# Reworking a nanobody against an autophagy-related protein

One leucine on this autophagy-related protein offers a binder two things at once: a strand backbone to hydrogen-bond with and a greasy side chain to lean on. Around it lie tyrosines, an arginine and several lysines.

Target sequence: MPQKSSSSSYKNTTTFEERLQKSTKMTSLYPDRIPVIVEMSSSSASYNTYIASSHKVKYLVPYDITMGQFIKILRDKVKIEPVTALFFFINNKLFPIITPIGDIYKEHRDEDGFLYIEFCEESTFG

Starting nanobody: QVQLVESGGGLVQAGDSLRLSCAASGRTSSILQMAWFRQAPGKEREFVAAIRWSDGYTYYADSVRGRFTISKDNAKNTVNLRMNSLKSEDTAIYYCAASIYFLFDDPFEESDADYWGQGTQVTVSS

This is the structural model for those sequences.
């Protein structure tokens, strides 16, 4: 049984100093990009399948990309079925799909310099 | 938005050197990394080498380390692959790839490519 909620998280496998150094380096090299961490919620029905597969969690996205545009990119990259409803949370909040991620980053970035996005499937089949 | 065109392939003998080029055009300021992949007959496409656009950091597949060198030419918006000490095992179609959303320490994976070139054939006779 994996320690999914504690050991698979980017924060749980890295130190604050490592994360801060990395996010600072990335924003210095790419001032028009936002460092983002995207992970599936451990409460999602497909979590065990997701964590067992190869997947990327670290992204650098343009400042003006919207939540809707980024969700579309993520669906293509993580091979999630188009019919599956997904919810994307930042600090336990949902944001309108037209909201630029740069605006969210300004208000909701973590102290380590990353924006953390968690997604989960709609639990329609329990 | 980004077009990639490879050139420089051809027929060479084992032990020879060859230089491939990949010309990028369009919205090239969006590129985070560029990479070379190759596909031998009857085999899966495999990673060869990558270069991080911002600082020039390079990394290589074990099978080519020490023989191949990836570099970039900012004036021409090109990425080059200098292939030395070629072996028959290096026979493949070589593809240029670019990523605009993923830039981290991990190797450039095929799924990270947002744009691909059409490929250039390299044939190494023994």
């Amino acid at each position: 049984m994996p320690q999914k909620s504690s050991s698979s998280s980017y924060k749980n496998t890295t130190t604050f100093e490592e994360r801060l150094q990395k996010s600072t380096k990335m924003t210095s090299l790419y001032p028009d990009r936002i460092p983002v961490i995207v992970e599936m919620s451990s409460s999602s029905a497909s979590y065990n399948t997701y964590i067992a597969s190869s997947h990327k969690v670290k992204y650098l996205v343009p400042y003006d990309i919207t939540m809707g545009q980024f969700i579309k990119i993520l669906r293509d990259k993580v091979k999630i079925e188009p019919v599956t409803a997904l919810f994307f949370f930042i600090n336990n909040k949902l944001f309108p799909i037209i909201t630029p991620i740069g605006d969210i980053y300004k208000e909701h970035r973590d102290e380590d310099g990353f924006l953390y996005i968690e997604f989960c499937e709609e639990s329609t089949f329990g | 938005q980004v077009q990639l065109v490879e050139s420089g392939g051809g027929l060479v003998q084992a032990g020879d050197s060859l230089r491939l080029s990949c010309a990028a055009s369009g919205r090239t300021s969006s590129i985070l990394q560029m990479a070379w992949f190759r596909q031998a007959p009857g085999k899966e496409r495999e990673f060869v080498a990558a270069i991080r656009w911002s600082d020039g950091y390079t990394y290589y597949a074990d099978s080519v380390r020490g023989r191949f060198t990836i570099s970039k030419d900012n004036a021409k918006n090109t990425v080059n692959l200098r292939m030395n000490s070629l072996k028959s095992e290096d026979t493949a179609i070589y593809y240029c790839a670019a990523s605009i959303y993923f830039l981290f320490d991990d190797p450039f994976e095929e799924s990270d490519a947002d744009y691909w070139g059409q490929g250039t054939q390299v044939t190494v006779s023994s």

All structures and outcomes here are computed predictions, untested by experiment. Numbering runs sequentially along each chain, without an antibody scheme.

That leucine is target Leu60. At the start, its backbone pairs with binder Tyr101 in the CDR3 loop, while binder Leu32 and Leu103 rest against it.

## Phe102 to Gly, Asp106 to Gln, Ser111 to Asp

Carrying these CDR3 replacements, the nanobody is predicted to bind more strongly than the starting design. Phe102 lies against target Lys56, Tyr59 and Lys77, whereas glycine only grazes Lys56. Asp111 also brushes that lysine, and Gln106 makes no lasting contact. In CDR2, Ser54 lets go of target Tyr30 and Arg52 meets target Leu29.

These contacts don't readily explain the gain, though glycine may let the loop settle differently. This candidate becomes the current lead.

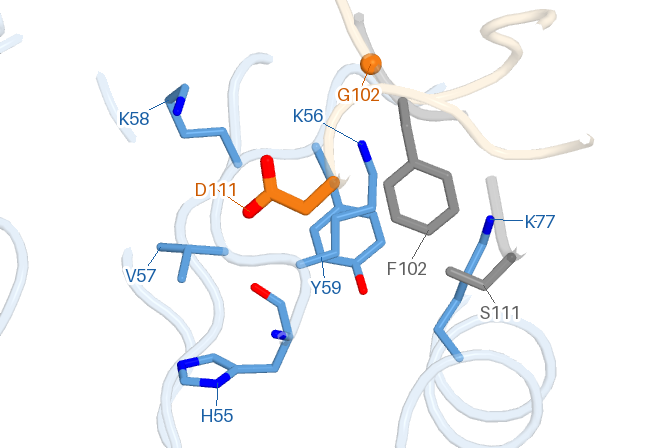
Phe102 to Gly and Ser111 to Asp, with old side chains gray, new ones orange, and target residues including Lys56, Tyr59 and Lys77 blue. Each close-up shows one of several predicted models, with close polar atoms joined by dashes; the discussion ignores those that don't recur across predictions.

## Leu32 to Phe, Asp55 to Glu

Honestly, this candidate looks like a big step backward in predicted binding. Leu32 in CDR1 nestles against target Tyr30, Arg33 and Leu60, while Asp55 in CDR2 has no steady partner. The variant cannot be placed reliably, and the old contacts make position 32 the likelier cause.

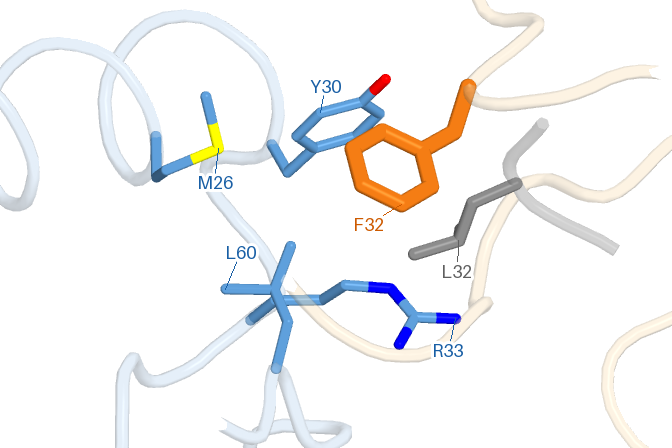
Leu32 to Phe beside target Tyr30, Arg33 and Leu60.

## Leu103 to Val, Glu109 to Lys

Predicted affinity after these CDR3 replacements is greatly improved. Leu103 presses on target Met26 and Tyr30, but valine only skims Met26. Position 109 has no stable contact either way.

Their neighbors do more: Tyr101 gains target Tyr59, Phe104 gains target Lys22, and the Gly102 backbone hydrogen-bonds to target Lys56. A smaller residue at 103 may let the loop seat better, though neither replacement is tested alone. Both carry forward into the current lead.

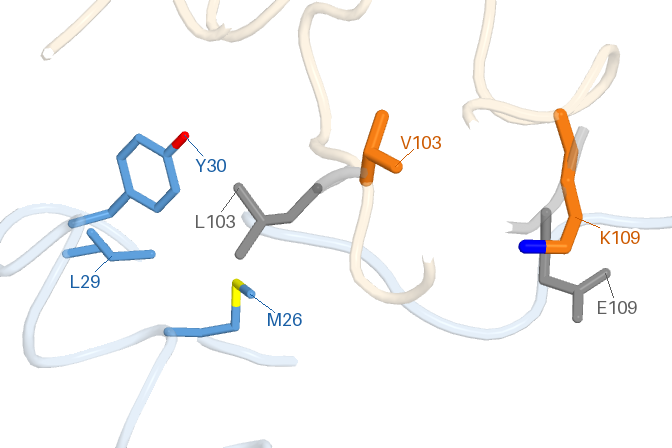
Leu103 to Val and Glu109 to Lys, with target Met26, Leu29 and Tyr30.

## Leu32 to Arg, Gly102 to Leu, Asp105 to Arg

With these replacements, binding is expected to be far weaker than the current lead's. Asp105 in CDR3 forms salt bridges with target Lys22 and Lys58, which arginine would plausibly repel. The candidate also gives up a hydrophobic leucine and a flexible glycine, and no dependable pose emerges.

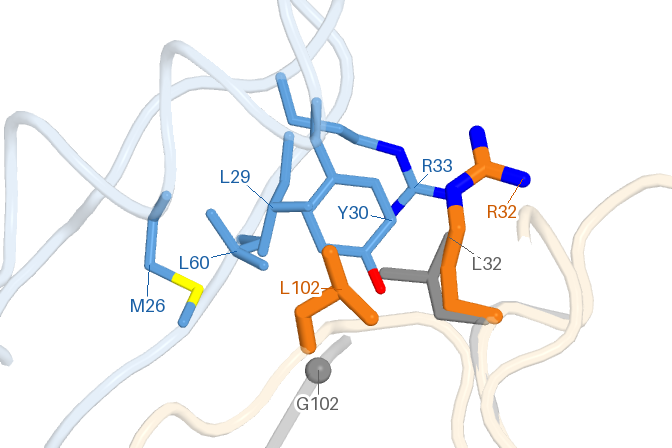
Gly102 to Leu and Leu32 to Arg, laid onto the earlier design's pose near target Tyr30, Arg33 and Leu60.

## Gly102 to Ser, Asp105 to Asn

This pair looks like a major predicted setback. Serine loses the backbone hydrogen bond to target Lys56, asparagine loses both salt bridges, and the binder shifts, drawing Phe104 off target Lys22 and Met26. Asparagine closely matches aspartate in shape, which suggests that charge matters here, although serine may share the blame.

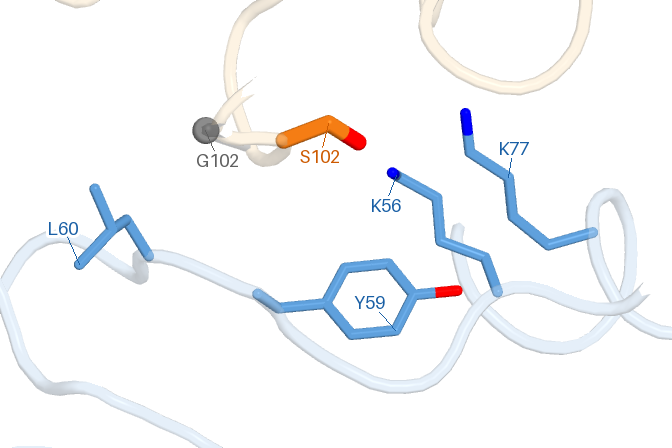
Gly102 to Ser near target Lys56, Tyr59 and Leu60.

## Ser30 to Thr, Arg52 to Gly, Asp114 to Asn

Computed affinity after these replacements is sharply reduced. Thr30 in CDR1 keeps the backbone hydrogen bond to target Arg33. However, Gly52 loses target Leu29, and neutral Asn114 in CDR3 loses the salt bridge to target Lys77. The binder moves, breaking Tyr101's backbone pairing with target Leu60, so these outer contacts may steady the center.

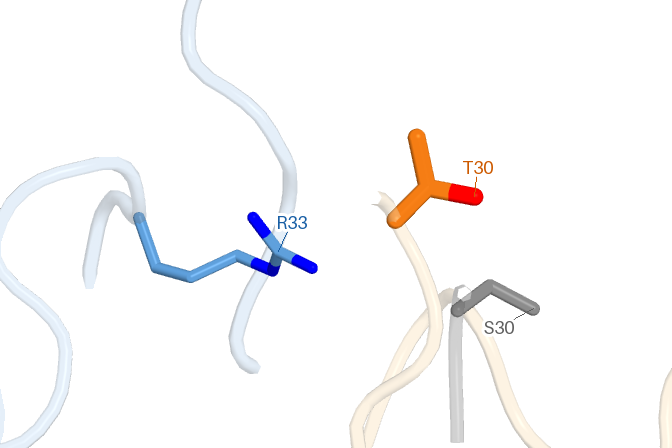
Ser30 to Thr beside target Arg33.

## Leu32 to Tyr, Asp111 to Thr

Carrying this pair, the nanobody is modelled as a much weaker binder, with no trustworthy pose. In the current lead, Asp111 hydrogen-bonds to target Ser54 and the backbone of target His55 and Lys56. Threonine probably cannot reproduce that network, while tyrosine adds bulk to the patch Leu32 occupies.

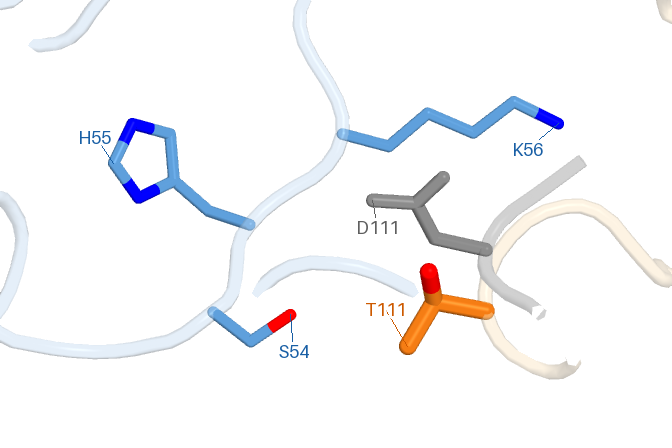
Asp111 to Thr beside target Ser54, His55 and Lys56.

## Ser30 to Tyr, Arg52 to Phe

Honestly, these two aromatics look like a large step backward in the predictions. Position 30 keeps its backbone bond to target Arg33, and position 52 trades target Leu29 for target Tyr30. Such modest changes don't explain the size of the drop.

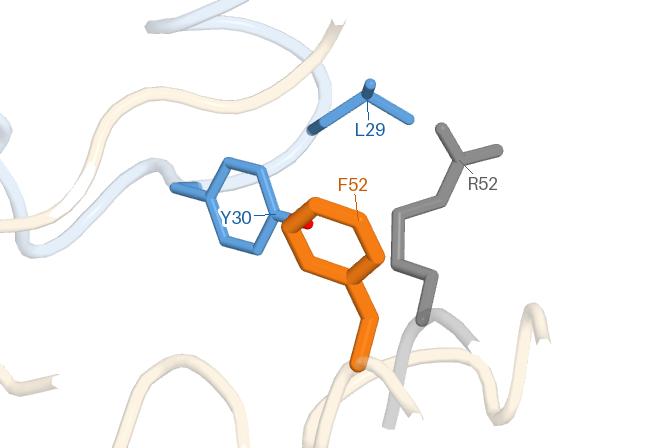
Arg52 to Phe near target Leu29 and Tyr30.

## Tyr101 to Met, Phe104 to Tyr

Expected affinity after these replacements falls steeply, and the pose becomes uncertain. Tyr101 normally rests on target Tyr59 and Ile73. Phe104 fills a pocket lined by target Lys22, Met26, Pro35, Lys58, Tyr59, Leu60 and Phe114. Burying a hydroxyl there could be costly, as could losing the ring at 101.

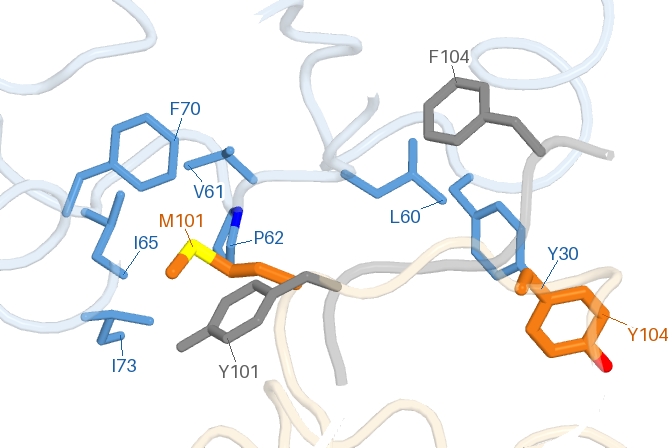
Tyr101 to Met and Phe104 to Tyr, with target Tyr30, Leu60 and Ile73.

## Leu32 to Phe, Phe104 to Ile

With this pair, the nanobody is predicted to bind far more weakly, and it finds no convincing placement. Both positions stay hydrophobic, so greasiness alone seems insufficient. Branched isoleucine may fill the pocket less well than a flat ring, though position 32 could also be responsible.

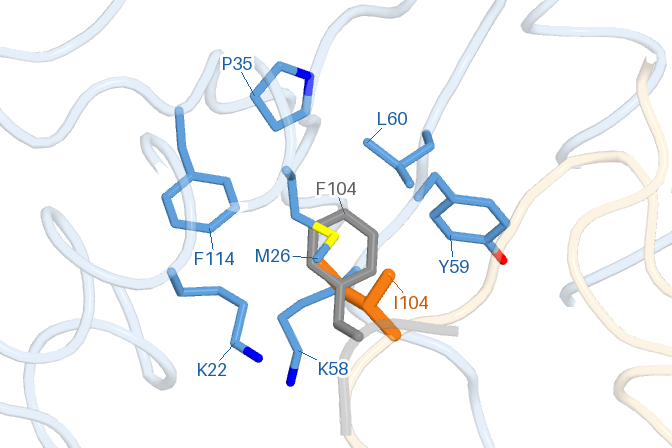
Phe104 to Ile among target Met26, Pro35, Leu60 and Phe114.

## Leu32 to Asp, Asp111 to Ser

This candidate looks like a substantial loss in modelled binding. Asp32 hydrogen-bonds to target Tyr30 but surrenders leucine's packing. Ser111 still touches target His55, without aspartate's hydrogen bonds to that loop. The new polar contact apparently cannot cover those losses.

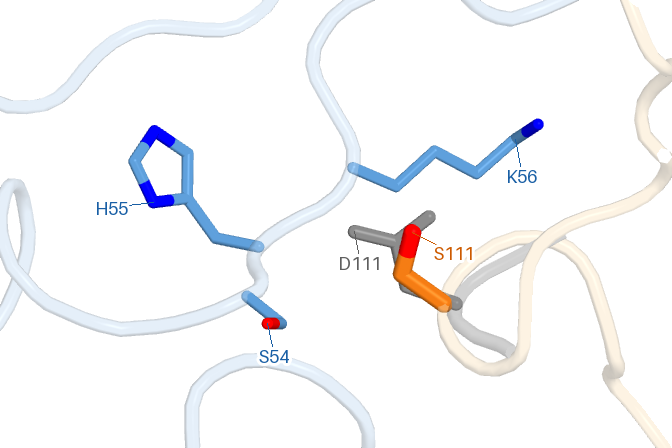
Asp111 to Ser beside target Ser54, His55 and Lys56.

## Ser54 to Phe, Phe104 to Gln

Predicted affinity after these replacements is much reduced. Binder position 54 only brushes the target before and after. Gln104 abandons the pocket for target Tyr30, plausibly because a polar amide suits the cavity poorly. Gly102 also loses its bond to target Lys56.

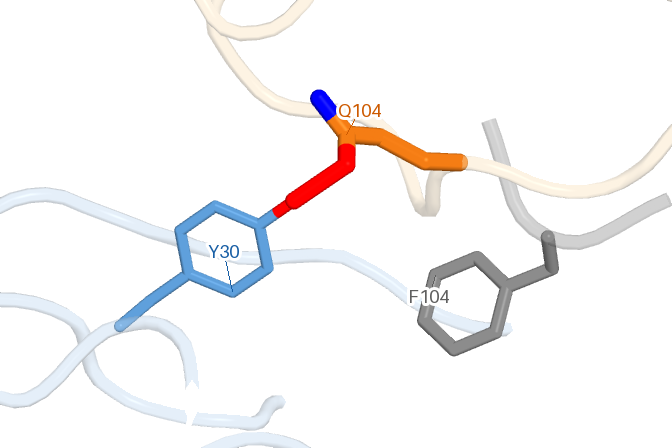
Phe104 to Gln near target Tyr30, with the old binder laid onto the new pose.

## Ile100 to Arg, Tyr101 to Phe, Asp105 to Asn

Carrying these CDR3 replacements, the binder is expected to be far weaker. Ile100's backbone bonds to target Arg33, so arginine here could bring like charges together. Tyr101's hydroxyl and Asp105's charge also disappear. Without a reliable pose, the cause stays open.

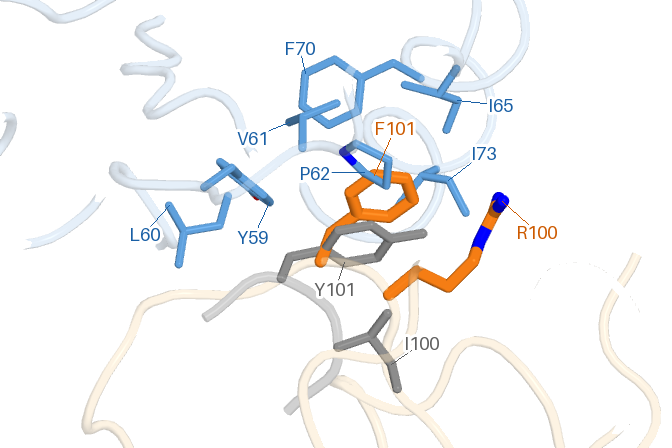
Tyr101 to Phe and Ile100 to Arg, with target Tyr59, Leu60 and Ile73.

## Leu32 to Phe, Tyr101 to Leu, Asp105 to Ser

Honestly, this trio looks like a long step backward in computed binding. Phe32 keeps leucine's partners, so a ring can fit there. Leu101 contacts target Tyr59, Val61, Phe70 and Ile73. But Ser105 forms no salt bridges, and Asp111 detaches from target Ser54 and His55. Those losses may outweigh the added packing.

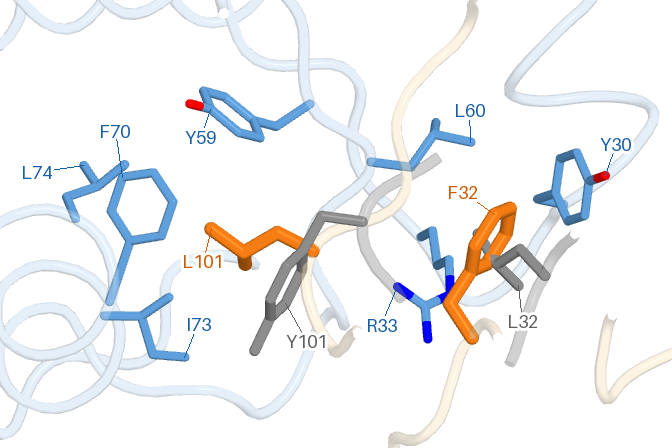
Tyr101 to Leu and Leu32 to Phe, with target Tyr30, Tyr59, Phe70 and Ile73.

## Ser30 to Gly, Tyr101 to Trp, Val103 to Asn

Modelled affinity after these replacements drops heavily. Gly30 and Trp101 preserve their backbone bonds, and tryptophan also reaches target Pro62 and Ile65. Asn103 has no lasting partner. Meanwhile, Leu32 loses target Arg33, Gly102 its bond to target Lys56, and Phe104 its contact with target Pro35, hinting at poorer seating overall.

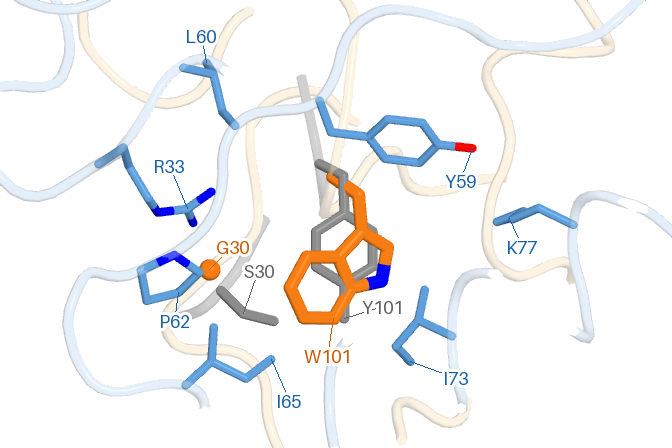
Tyr101 to Trp and Ser30 to Gly, with target Arg33, Pro62, Ile65 and Ile73.

## Leu32 to Phe, Phe104 to Met, Gln106 to Arg

With these replacements, the nanobody is predicted to bind much more weakly, and its position is unresolved. Gln106 has no steady contact to lose, but arginine adds positive charge against a lysine-rich site. Flexible methionine may also be a poor substitute for the pocket-filling ring.

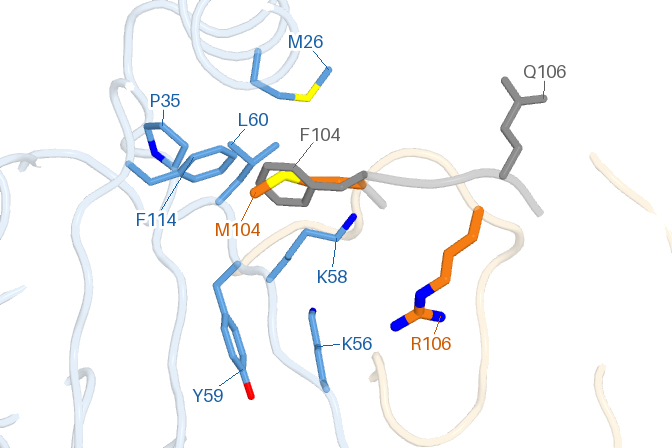
Phe104 to Met and Gln106 to Arg, with target Met26, Pro35, Lys58 and Phe114.

## What this target wants

The best design is the third candidate, predicted to bind far better than the start, with a confidently modelled interface. It combines Phe102 to Gly, Leu103 to Val, Asp106 to Gln, Glu109 to Lys and Ser111 to Asp.

Final sequence: QVQLVESGGGLVQAGDSLRLSCAASGRTSSILQMAWFRQAPGKEREFVAAIRWSDGYTYYADSVRGRFTISKDNAKNTVNLRMNSLKSEDTAIYYCAASIYGVFDQPFKEDDADYWGQGTQVTVSS

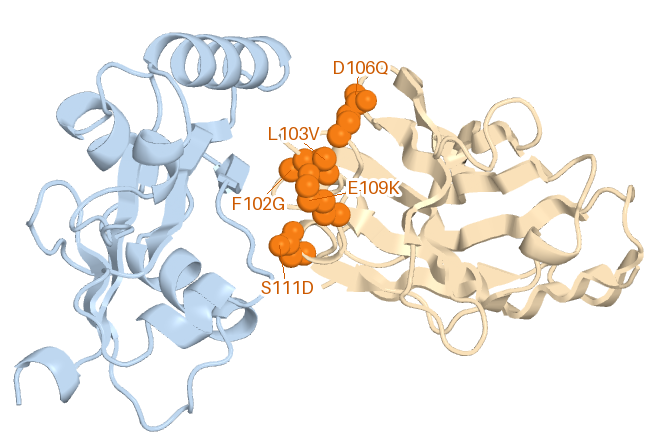
The final complex, with the target pale blue, the binder pale orange, and side chains that differ from the start as orange spheres.

The predictions favor a closely fitted hydrophobic center: binder Phe104 in the pocket, Leu32 against target Tyr30, Arg33 and Leu60, and Tyr101 paired with the target strand. Between the two aromatics, they favor compact Gly102 and Val103.

Around that center, they favor acidic side chains. Binder Asp105 pairs with target Lys22 and Lys58, Asp112 with target Lys56, and Asp114 with target Lys77, while Asp111 holds the target loop from Ser54 to Lys56.

Because replacements come in groups, individual preferences remain inferences. Still, the predictions argue against neutralizing those aspartates, replacing Leu32 or Phe104, or trading established contacts for extra packing at position 101.